The starting design is an antibody Fv directed at a DUF3303 domain-containing protein from Cyanobacteriota. All structures and outcomes described here are computed, and none has been tested by experiment.

Target: MWLVTIYCSAESWRKEATAFNAIVAKYGVKPLATKKMKDDERRIMTFEVEDVSDAESFQDECLTLDGFTGQFESM

Starting design: VH: EVQLVQSGAEVKKPGSSVKVSCKASGTIDTVFLIHWVRQAPGQGLEWIGEILLDLGVTKYNQKFKDRATLTVDKSTSTAYMELSSLRSEDTAVYYCAREPTYDSNRNNGVWGQGTLVTVSS VL: DIQMTQSPSSVSASVGDRVTITCKASQSIRNFLAWYQQKPGKSPKLLIYKASSLQSGVPSRFSDSGSGTDFTLTISSLQPEDFATYFCQQLYSRPTTFGGGTKVEIK

Predicted complex (target, then binder):
């Protein structure tokens, strides 16, 4: 099982949310948590992914979006 | 930057329990996975288990499943590891740690300073 | 569980020497491997993660290679501050497991 965490600014979310949501739907990943930080409204979105190759591909595709970063780890 | 600060050294008798704390401080801006690892004198590192600080979800090494309990106090950003039915072979330095992640732009792989637990009669 | 076999257990070396440490996994861990340095009385310090990504502030004389089951940490020119114990860790599956360590000491 793999934990994937995706980060973006409020500005990047306004620009890319539709594309991001399409990537989430494409991979069918399971959301665990979404946080919007009070100080700057940056988003932190966490997903559970069963297969490591899917976790890696999901993160890599999210990183093609302007202002998106990510990390993943086994759990 | 995240720092992990652990509670002080403990001396325990066989059959008792120990509870080690690990306070996370600094910028905690994600679902935060805390690992517990121990190192017996002159030996390697051994994983005890993990807890998600924000969600309280745990996973244990099967070796410790019956004796280890991981908990969290979200209000203080503090994780706890309790080990019961202590034996002399449980003498070790106990670490809390954040596991390294794939994010090349974040400081990860942070370890607490360690807590020496000595079990002796 | 994935066993990590690290060798050698110790090495005596001089400043300027090239030091090579190996870790072998009992099954493929792809590239999910970390290397740590530990000095006496201190907690481990991360050197390299994902078997190629050097951590910020780590000297370029540290490098690694490998994927799958066979991994190598290399110190190209040993410095006085590099005398320590080195560990690998697999980060592919639970339980996460460590190599037995390699003590690098002054000849």
């Amino acid at each position: 099982m793999w934990l994937v965490t995706i980060y973006c600014s409020a500005e990047s979310w306004r620009k890319e949310a539709t594309a991001f949501n399409a990537i989430v739907a494409k991979y069918g990943v399971k959301p665990l948590a979404t946080k919007k930080m009070k100080d700057d409204e940056r988003r932190i979105m966490t997903f559970e992914v069963e297969d490591v190759s899917d976790a890696e591909s999901f993160q890599d595709e999210c990183l093609t979006l302007d202002g998106f970063t990510g990390q993943f780890e086994s759990m | 930057e995240v720092q992990l600060v652990q509670s002080g050294a403990e001396v325990k008798k066989p059959g008792s329990s120990v509870k080690v704390s690990c306070k996370a401080s600094g910028t905690i801006d994600t679902v935060f996975l805390i690992h517990w690892v121990r190192q017996a004198p002159g030996q390697g590192l051994e994983w005890i288990g993990e807890i998600l600080l924000d969600l309280g979800v745990t996973k244990y090494n099967q070796k410790f499943k019956d004796r280890a309990t991981l908990t969290v106090d979200k209000s203080t950003s503090t994780a706890y590891m309790e080990l019961s039915s202590l034996r002399s072979e449980d003498t070790a330095v106990y670490y809390c740690a954040r596991e390294p992640t794939y994010d090349s732009n974040r400081n990860n792989g942070v370890w607490g300073q360690g807590t020496l637990v000595t079990v002796s009669s | 569980d994935i066993q990590m076999t690290q060798s050698p257990s110790s090495v005596s070396a001089s400043v300027g020497d090239r030091v090579t440490i190996t870790c072998k996994a009992s099954q493929s861990i792809r590239n999910f491997l970390a290397w740590y340095q530990q000095k006496p009385g201190k907690s481990p310090k991360l050197l390299i993660y994902k078997a190629s990504s050097l951590q910020s502030g780590v000297p370029s004389r540290f490098s690694d290679s490998g994927s799958g089951t066979d991994f190598t940490l290399t110190i190209s020119s040993l410095q006085p501050e590099d005398f320590a114990t080195y560990f690998c860790q697999q980060l592919y599956s639970r339980p996460t497991t460590f190599g037995g360590g390699t003590k690098v000491e002054i000849k």

Numbering is sequential along each chain, not by an antibody scheme. Binder residues carry the label VH or VL, and unlabelled residues belong to the target.

The Fv sits mainly on the target's strands. CDR-H1 lies against Y7, M37 and T46, CDR-H2 reaches K35 and the terminal M75, and CDR-H3 runs along Q71 to E73. VL F32 rests on W2, V52 and F72, VL R30 pairs with the helix residue E56, and CDR-L3 hydrogen-bonds to S74.

## Step 1: VH 103

VH D103G is predicted to strengthen binding greatly, and becomes the running best. The CDR-H3 aspartate lies against Q71, whereas glycine only grazes Q59, G70 and F72. The VL R30 salt bridge is lost, but VH L55 gains A33, VH K59 gains M75 and VH S104 gains L63. Removing the side chain probably lets the surrounding loops settle closer.

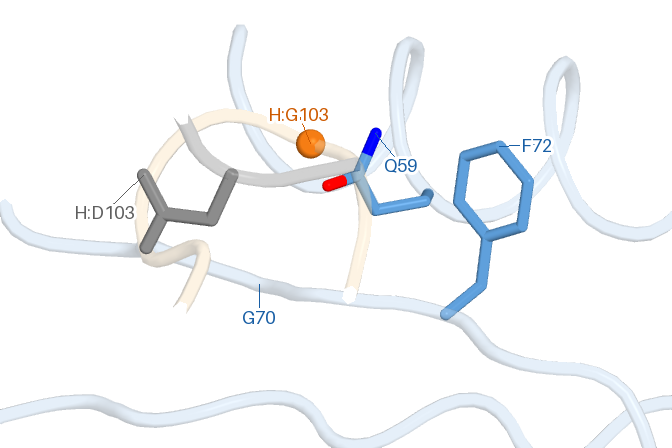
VH D103G near Q59, G70 and F72, with the old binder laid onto the new pose, the old side chain gray, the new residue orange and target residues blue. Dashes in these pictures mark polar contacts in a single prediction; only those that persist from model to model count as bonds in the text.

## Step 2: VH 33, VL 94

VH L33N/VL R94T yields a binder expected to grip far less firmly than the running best. Beforehand, VH L33 in CDR-H1 contacts L3, E73 and M75, and VL R94 in CDR-L3 hydrogen-bonds to S74. The variant cannot be placed reliably, and either replacement could be responsible.

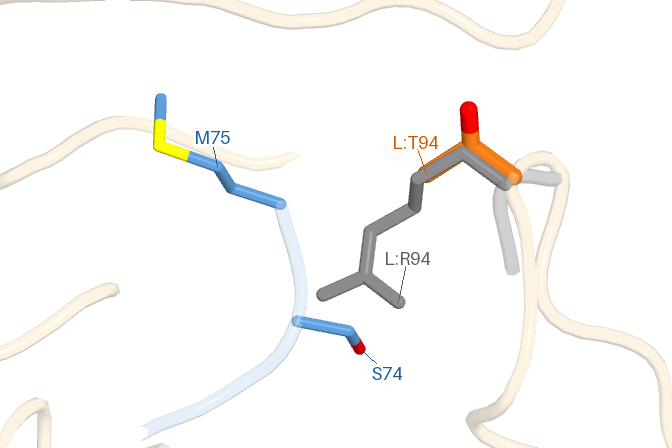
VL R94T beside S74 and M75, laid onto the earlier pose.

## Step 3: VH 54, VL 94

According to the prediction, VH D54E/VL R94Q binds better than the running best, and both replacements are kept. The longer CDR-H2 acid retains its salt bridge to K35 and now also lies against it. The glutamine keeps M75 but gives up the hydrogen bonds to S74, which thus seem dispensable. VH T30 and VH V31 also gain contact with K35.

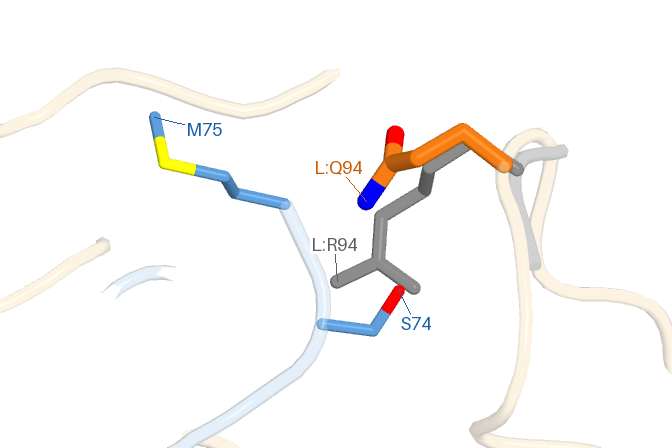
VL R94Q beside S74 and M75.

## Step 4: VH 31 and 103, VL 30

The VH V31I/VH G103Y/VL R30N mutant should, as modelled, bind far less avidly than the running best. The isoleucine loses K35, and the asparagine leaves V52 and S53. Tyrosine adds no firm contact, while its neighbour VH S104 loses Q59, L63 and G70. Its bulk may displace CDR-H3, though the replacements are not separated.

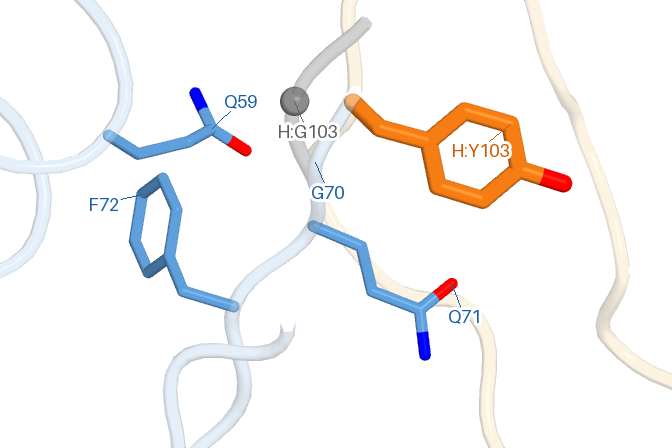
VH G103Y near Q59, G70, Q71 and F72.

## Step 5: VL 32

There is reason to expect that VL F32K makes binding much weaker. The CDR-L1 phenylalanine spans W2, V52 and F72, and with lysine no dependable pose emerges. A flexible, charged side chain is probably a poor match for this hydrophobic patch.

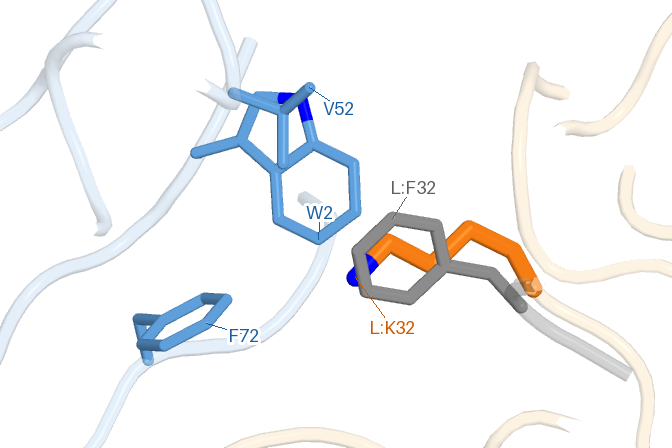
VL F32K among W2, V52 and F72, laid onto the earlier pose.

## Step 6: VH 35

What VH H35L does to predicted binding is weaken it. The CDR-H1 histidine only brushes E73, and leucine makes no lasting contact. So small a difference does not explain the result.

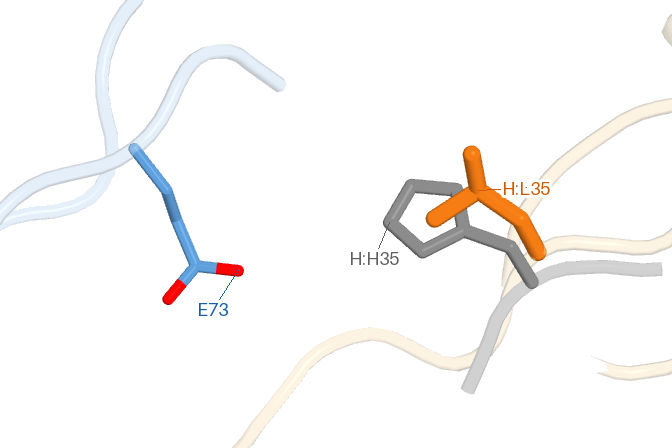
VH H35L near E73.

## Step 7: VH 102, 104 and 106

VH Y102R/S104Y/R106K yields a binder predicted to grip about as firmly as the running best, and is not kept. CDR-H3 preserves its backbone hydrogen bonds with F72 and G70, which may be why it tolerates such different side chains. The new tyrosine gains T69, while the serine's side-chain bond to G70 and a salt bridge from VL K50 to E56 disappear.

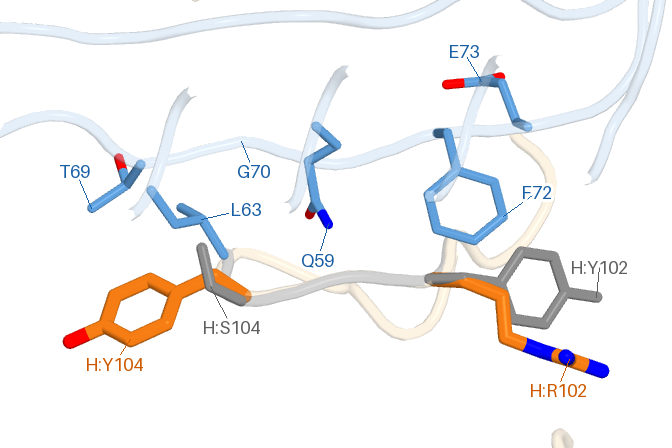
VH Y102R/S104Y with Q59, L63, T69, G70 and F72.

## Step 8: VH 33 and 102

According to the prediction, VH L33R/Y102K binds far worse than the running best. Positive charges replace the leucine on L3, E73 and M75 and the tyrosine on F72, leaving no trustworthy pose. Since VH 102 accepts arginine in step 7, suspicion falls more on VH 33.

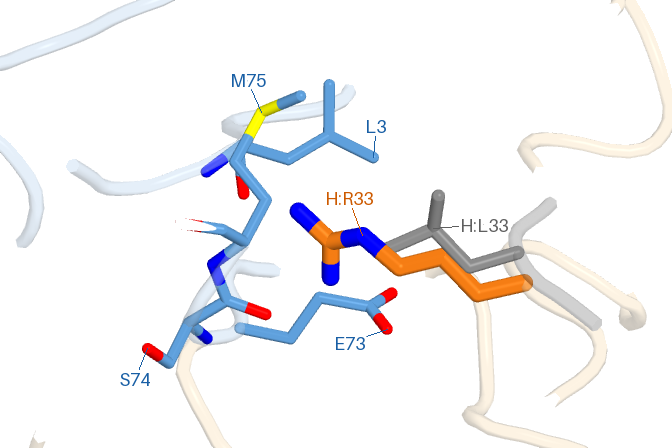
VH L33R near L3, E73, S74 and M75, laid onto the earlier pose.

## Step 9: VH 31, 32 and 106

The VH V31I/F32L/R106D mutant is expected to bind more avidly than the running best, and takes its place. Isoleucine keeps the valine's contacts with K35, I44 and T46 and adds A33, plausibly filling this surface better. Before and after, VH 32 makes no stable contact and VH 106 only skims G70 and Q71. VH T30 moves its hydrogen bond from K35 to Y7, and VH D29 leaves M37 and I44. No single replacement can be credited.

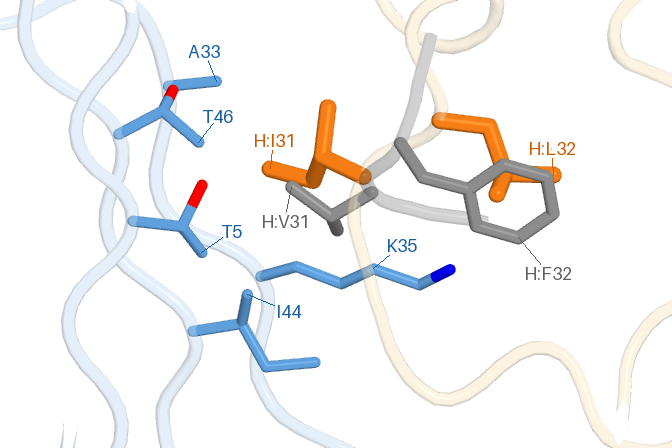
VH V31I/F32L with A33, K35, I44 and T46.

## Step 10: VH 33

There is reason to expect that VH L33R alone makes binding much weaker. Arginine gains a salt bridge to E73 and a hydrogen bond to the S74 backbone, but loses L3, and VH E50 loses M75. The polar bonds apparently cannot repay the loss of leucine's hydrophobic fit.

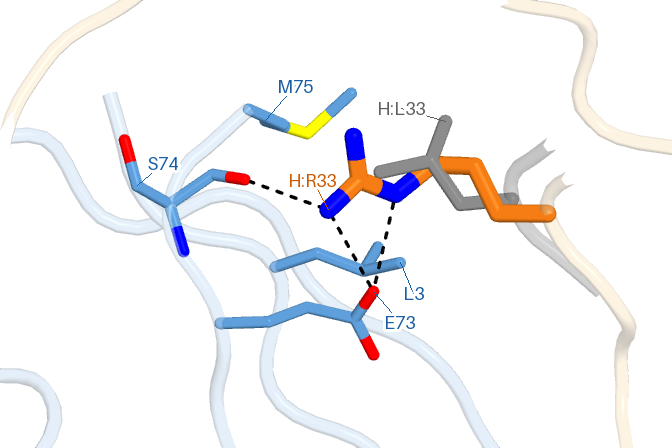
VH L33R with L3, E73, S74 and M75.

## Step 11: VH 31, 102 and 106

The computed effect of VH I31E/Y102N/D106N is to weaken binding greatly. The running best has isoleucine on A33, K35, I44 and T46 and tyrosine on F72, whereas the variant's placement is uncertain. Making both residues more polar may forfeit hydrophobic contact, but their shares are unknown.

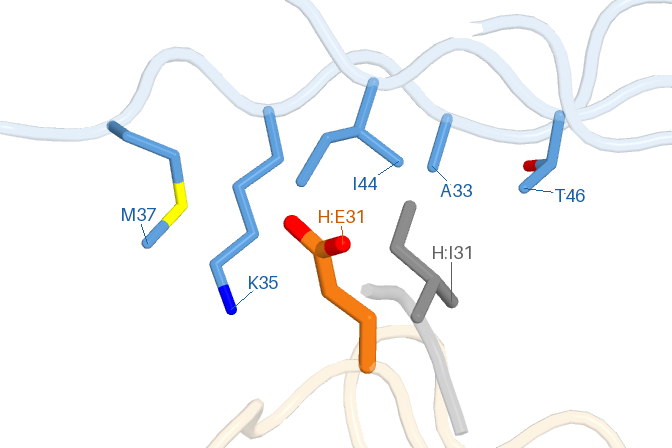
VH I31E near A33, K35, I44 and T46, laid onto the earlier pose.

## Step 12: VH 30, VL 91 and 92

VH T30M/VL L91Q/VL Y92R yields a binder modelled as gripping far less firmly than the running best. Methionine still meets Y7 but lacks threonine's hydrogen bond, and VL 91 stays marginal. Arginine turns to V52, abandoning W2 and the backbone bond to S74. VH I31 also loses K35 and VH L33 loses L3, so the cost may be spread over both chains.

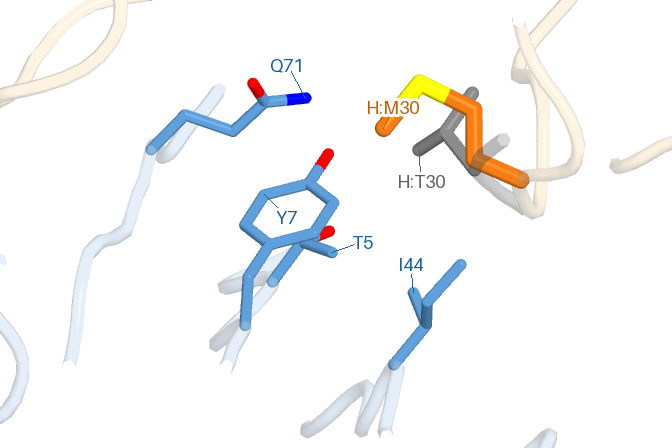
VH T30M with T5, Y7, I44 and Q71.

## Step 13: VL 30

According to the prediction, VL R30S binds much like the running best, which stands. In that design the CDR-L1 arginine again pairs with E56, while serine holds no steady contact. The salt bridge seems to add little, although a new contact between VH E54 and A33 may compensate.

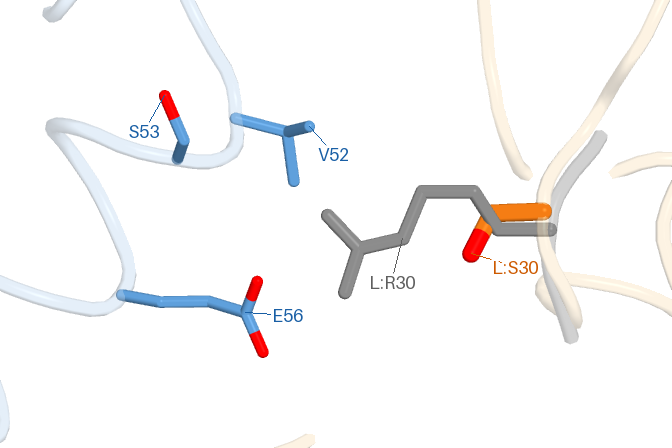
VL R30S near V52, S53 and E56.

## Step 14: VL 92

The VL Y92V mutant is expected to bind about as the running best does, and is not adopted. Valine preserves both the contact with W2 and the backbone bond to S74, and VL Q94 gains a hydrogen bond to S74. A smaller hydrophobic side chain appears sufficient here.

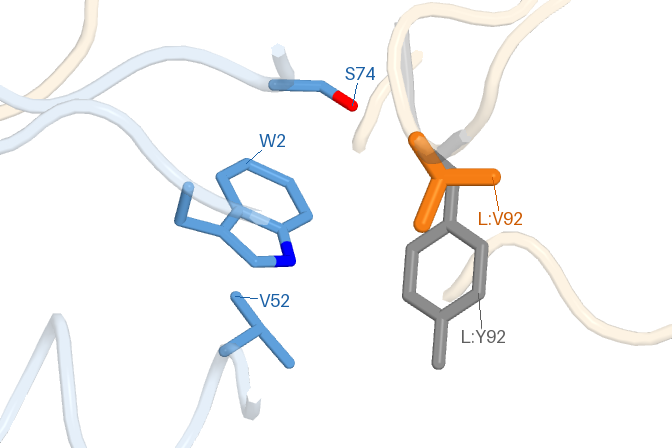
VL Y92V with W2, V52 and S74.

## Step 15: VH 104

There is reason to expect that VH S104V makes binding neither much stronger nor much weaker, so serine stays. Valine keeps L63 and the backbone pairing with G70, losing only the hydroxyl's hydrogen bond, which therefore seems minor.

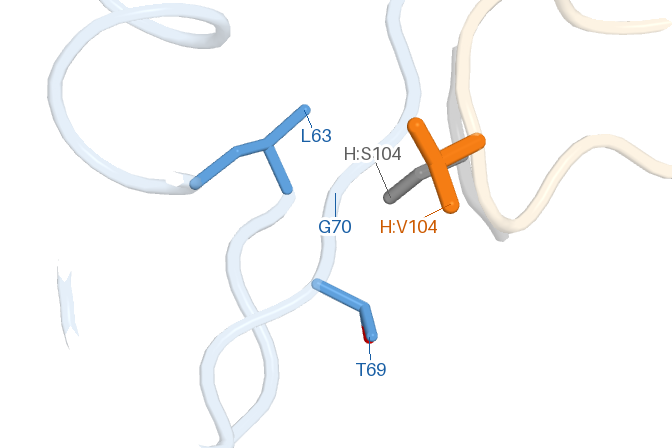
VH S104V with L63, T69 and G70.

## Step 16: VH 103 and 104

What VH G103A/S104Y does to modelled binding is weaken it. Alanine presses on Q71, but tyrosine merely brushes L63 and G70, and both VH 104 and VH N105 lose their backbone bonds to G70. Tyrosine keeps its bond when next to glycine in step 7, suggesting that the added methyl group disturbs the loop.

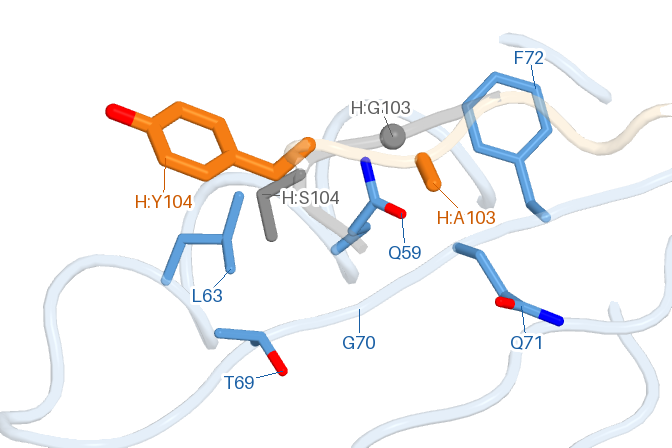
VH G103A/S104Y with L63, G70, Q71 and F72.

## Step 17: VH 106, VL 30

VH D106G/VL R30S yields a binder predicted to grip about as firmly as the running best, which is retained. Glycine, like aspartate, hardly reaches G70 and Q71, and losing the E56 salt bridge again has no evident cost.

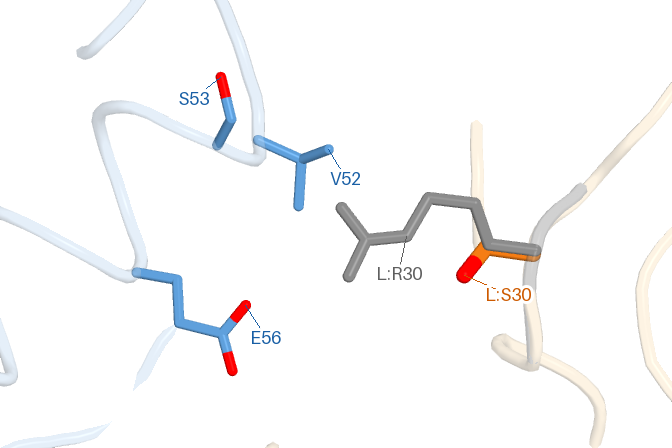
VL R30S beside V52, S53 and E56.

## Step 18: VH 50 and 104

According to the prediction, VH E50I/S104Q binds worse than the running best. Isoleucine in CDR-H2 meets M75 as glutamate does, and glutamine keeps L63 and the G70 backbone pairing, trading the serine's side-chain bond for contact with T69. These contacts do not account for the decline.

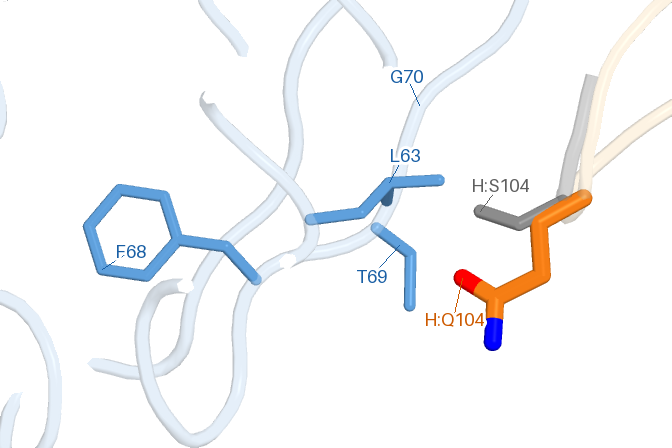
VH S104Q with L63, F68, T69 and G70.

## The resulting design

The overall best is the step 9 design, carrying VH V31I/F32L/D54E/D103G/R106D and VL R94Q. It is predicted to bind far better than the start, with a confidently modelled interface.

Final design: VH: EVQLVQSGAEVKKPGSSVKVSCKASGTIDTILLIHWVRQAPGQGLEWIGEILLELGVTKYNQKFKDRATLTVDKSTSTAYMELSSLRSEDTAVYYCAREPTYGSNDNNGVWGQGTLVTVSS VL: DIQMTQSPSSVSASVGDRVTITCKASQSIRNFLAWYQQKPGKSPKLLIYKASSLQSGVPSRFSDSGSGTDFTLTISSLQPEDFATYFCQQLYSQPTTFGGGTKVEIK

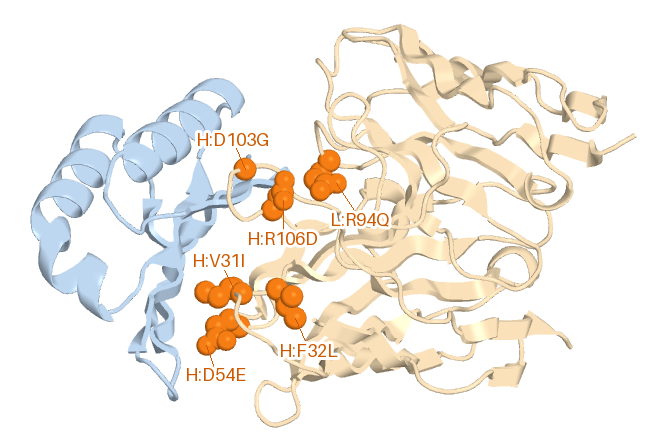
The final complex, with the target pale blue, the binder pale orange and side chains that differ from the start as orange spheres.

The predictions favor hydrophobic side chains on three patches: VH L33 on L3 and M75, VL F32 on W2, V52 and F72, and, less certainly, VH I31 on A33 and I44. They also favor CDR-H3 backbone pairing with G70 and F72, with glycine at VH 103. VH 104 accepts serine or valine, and VL 92 tyrosine or valine, while VH 106 and VL 30 appear permissive. VH E54 at K35 and VL Q94 at M75 are supported as a pair, and VH H35 is worth retaining, as probably are VH T30 and VH E50. The changes to avoid are positive charge at VH 33 or VL 32, even where a salt bridge can form, and added bulk at VH 103.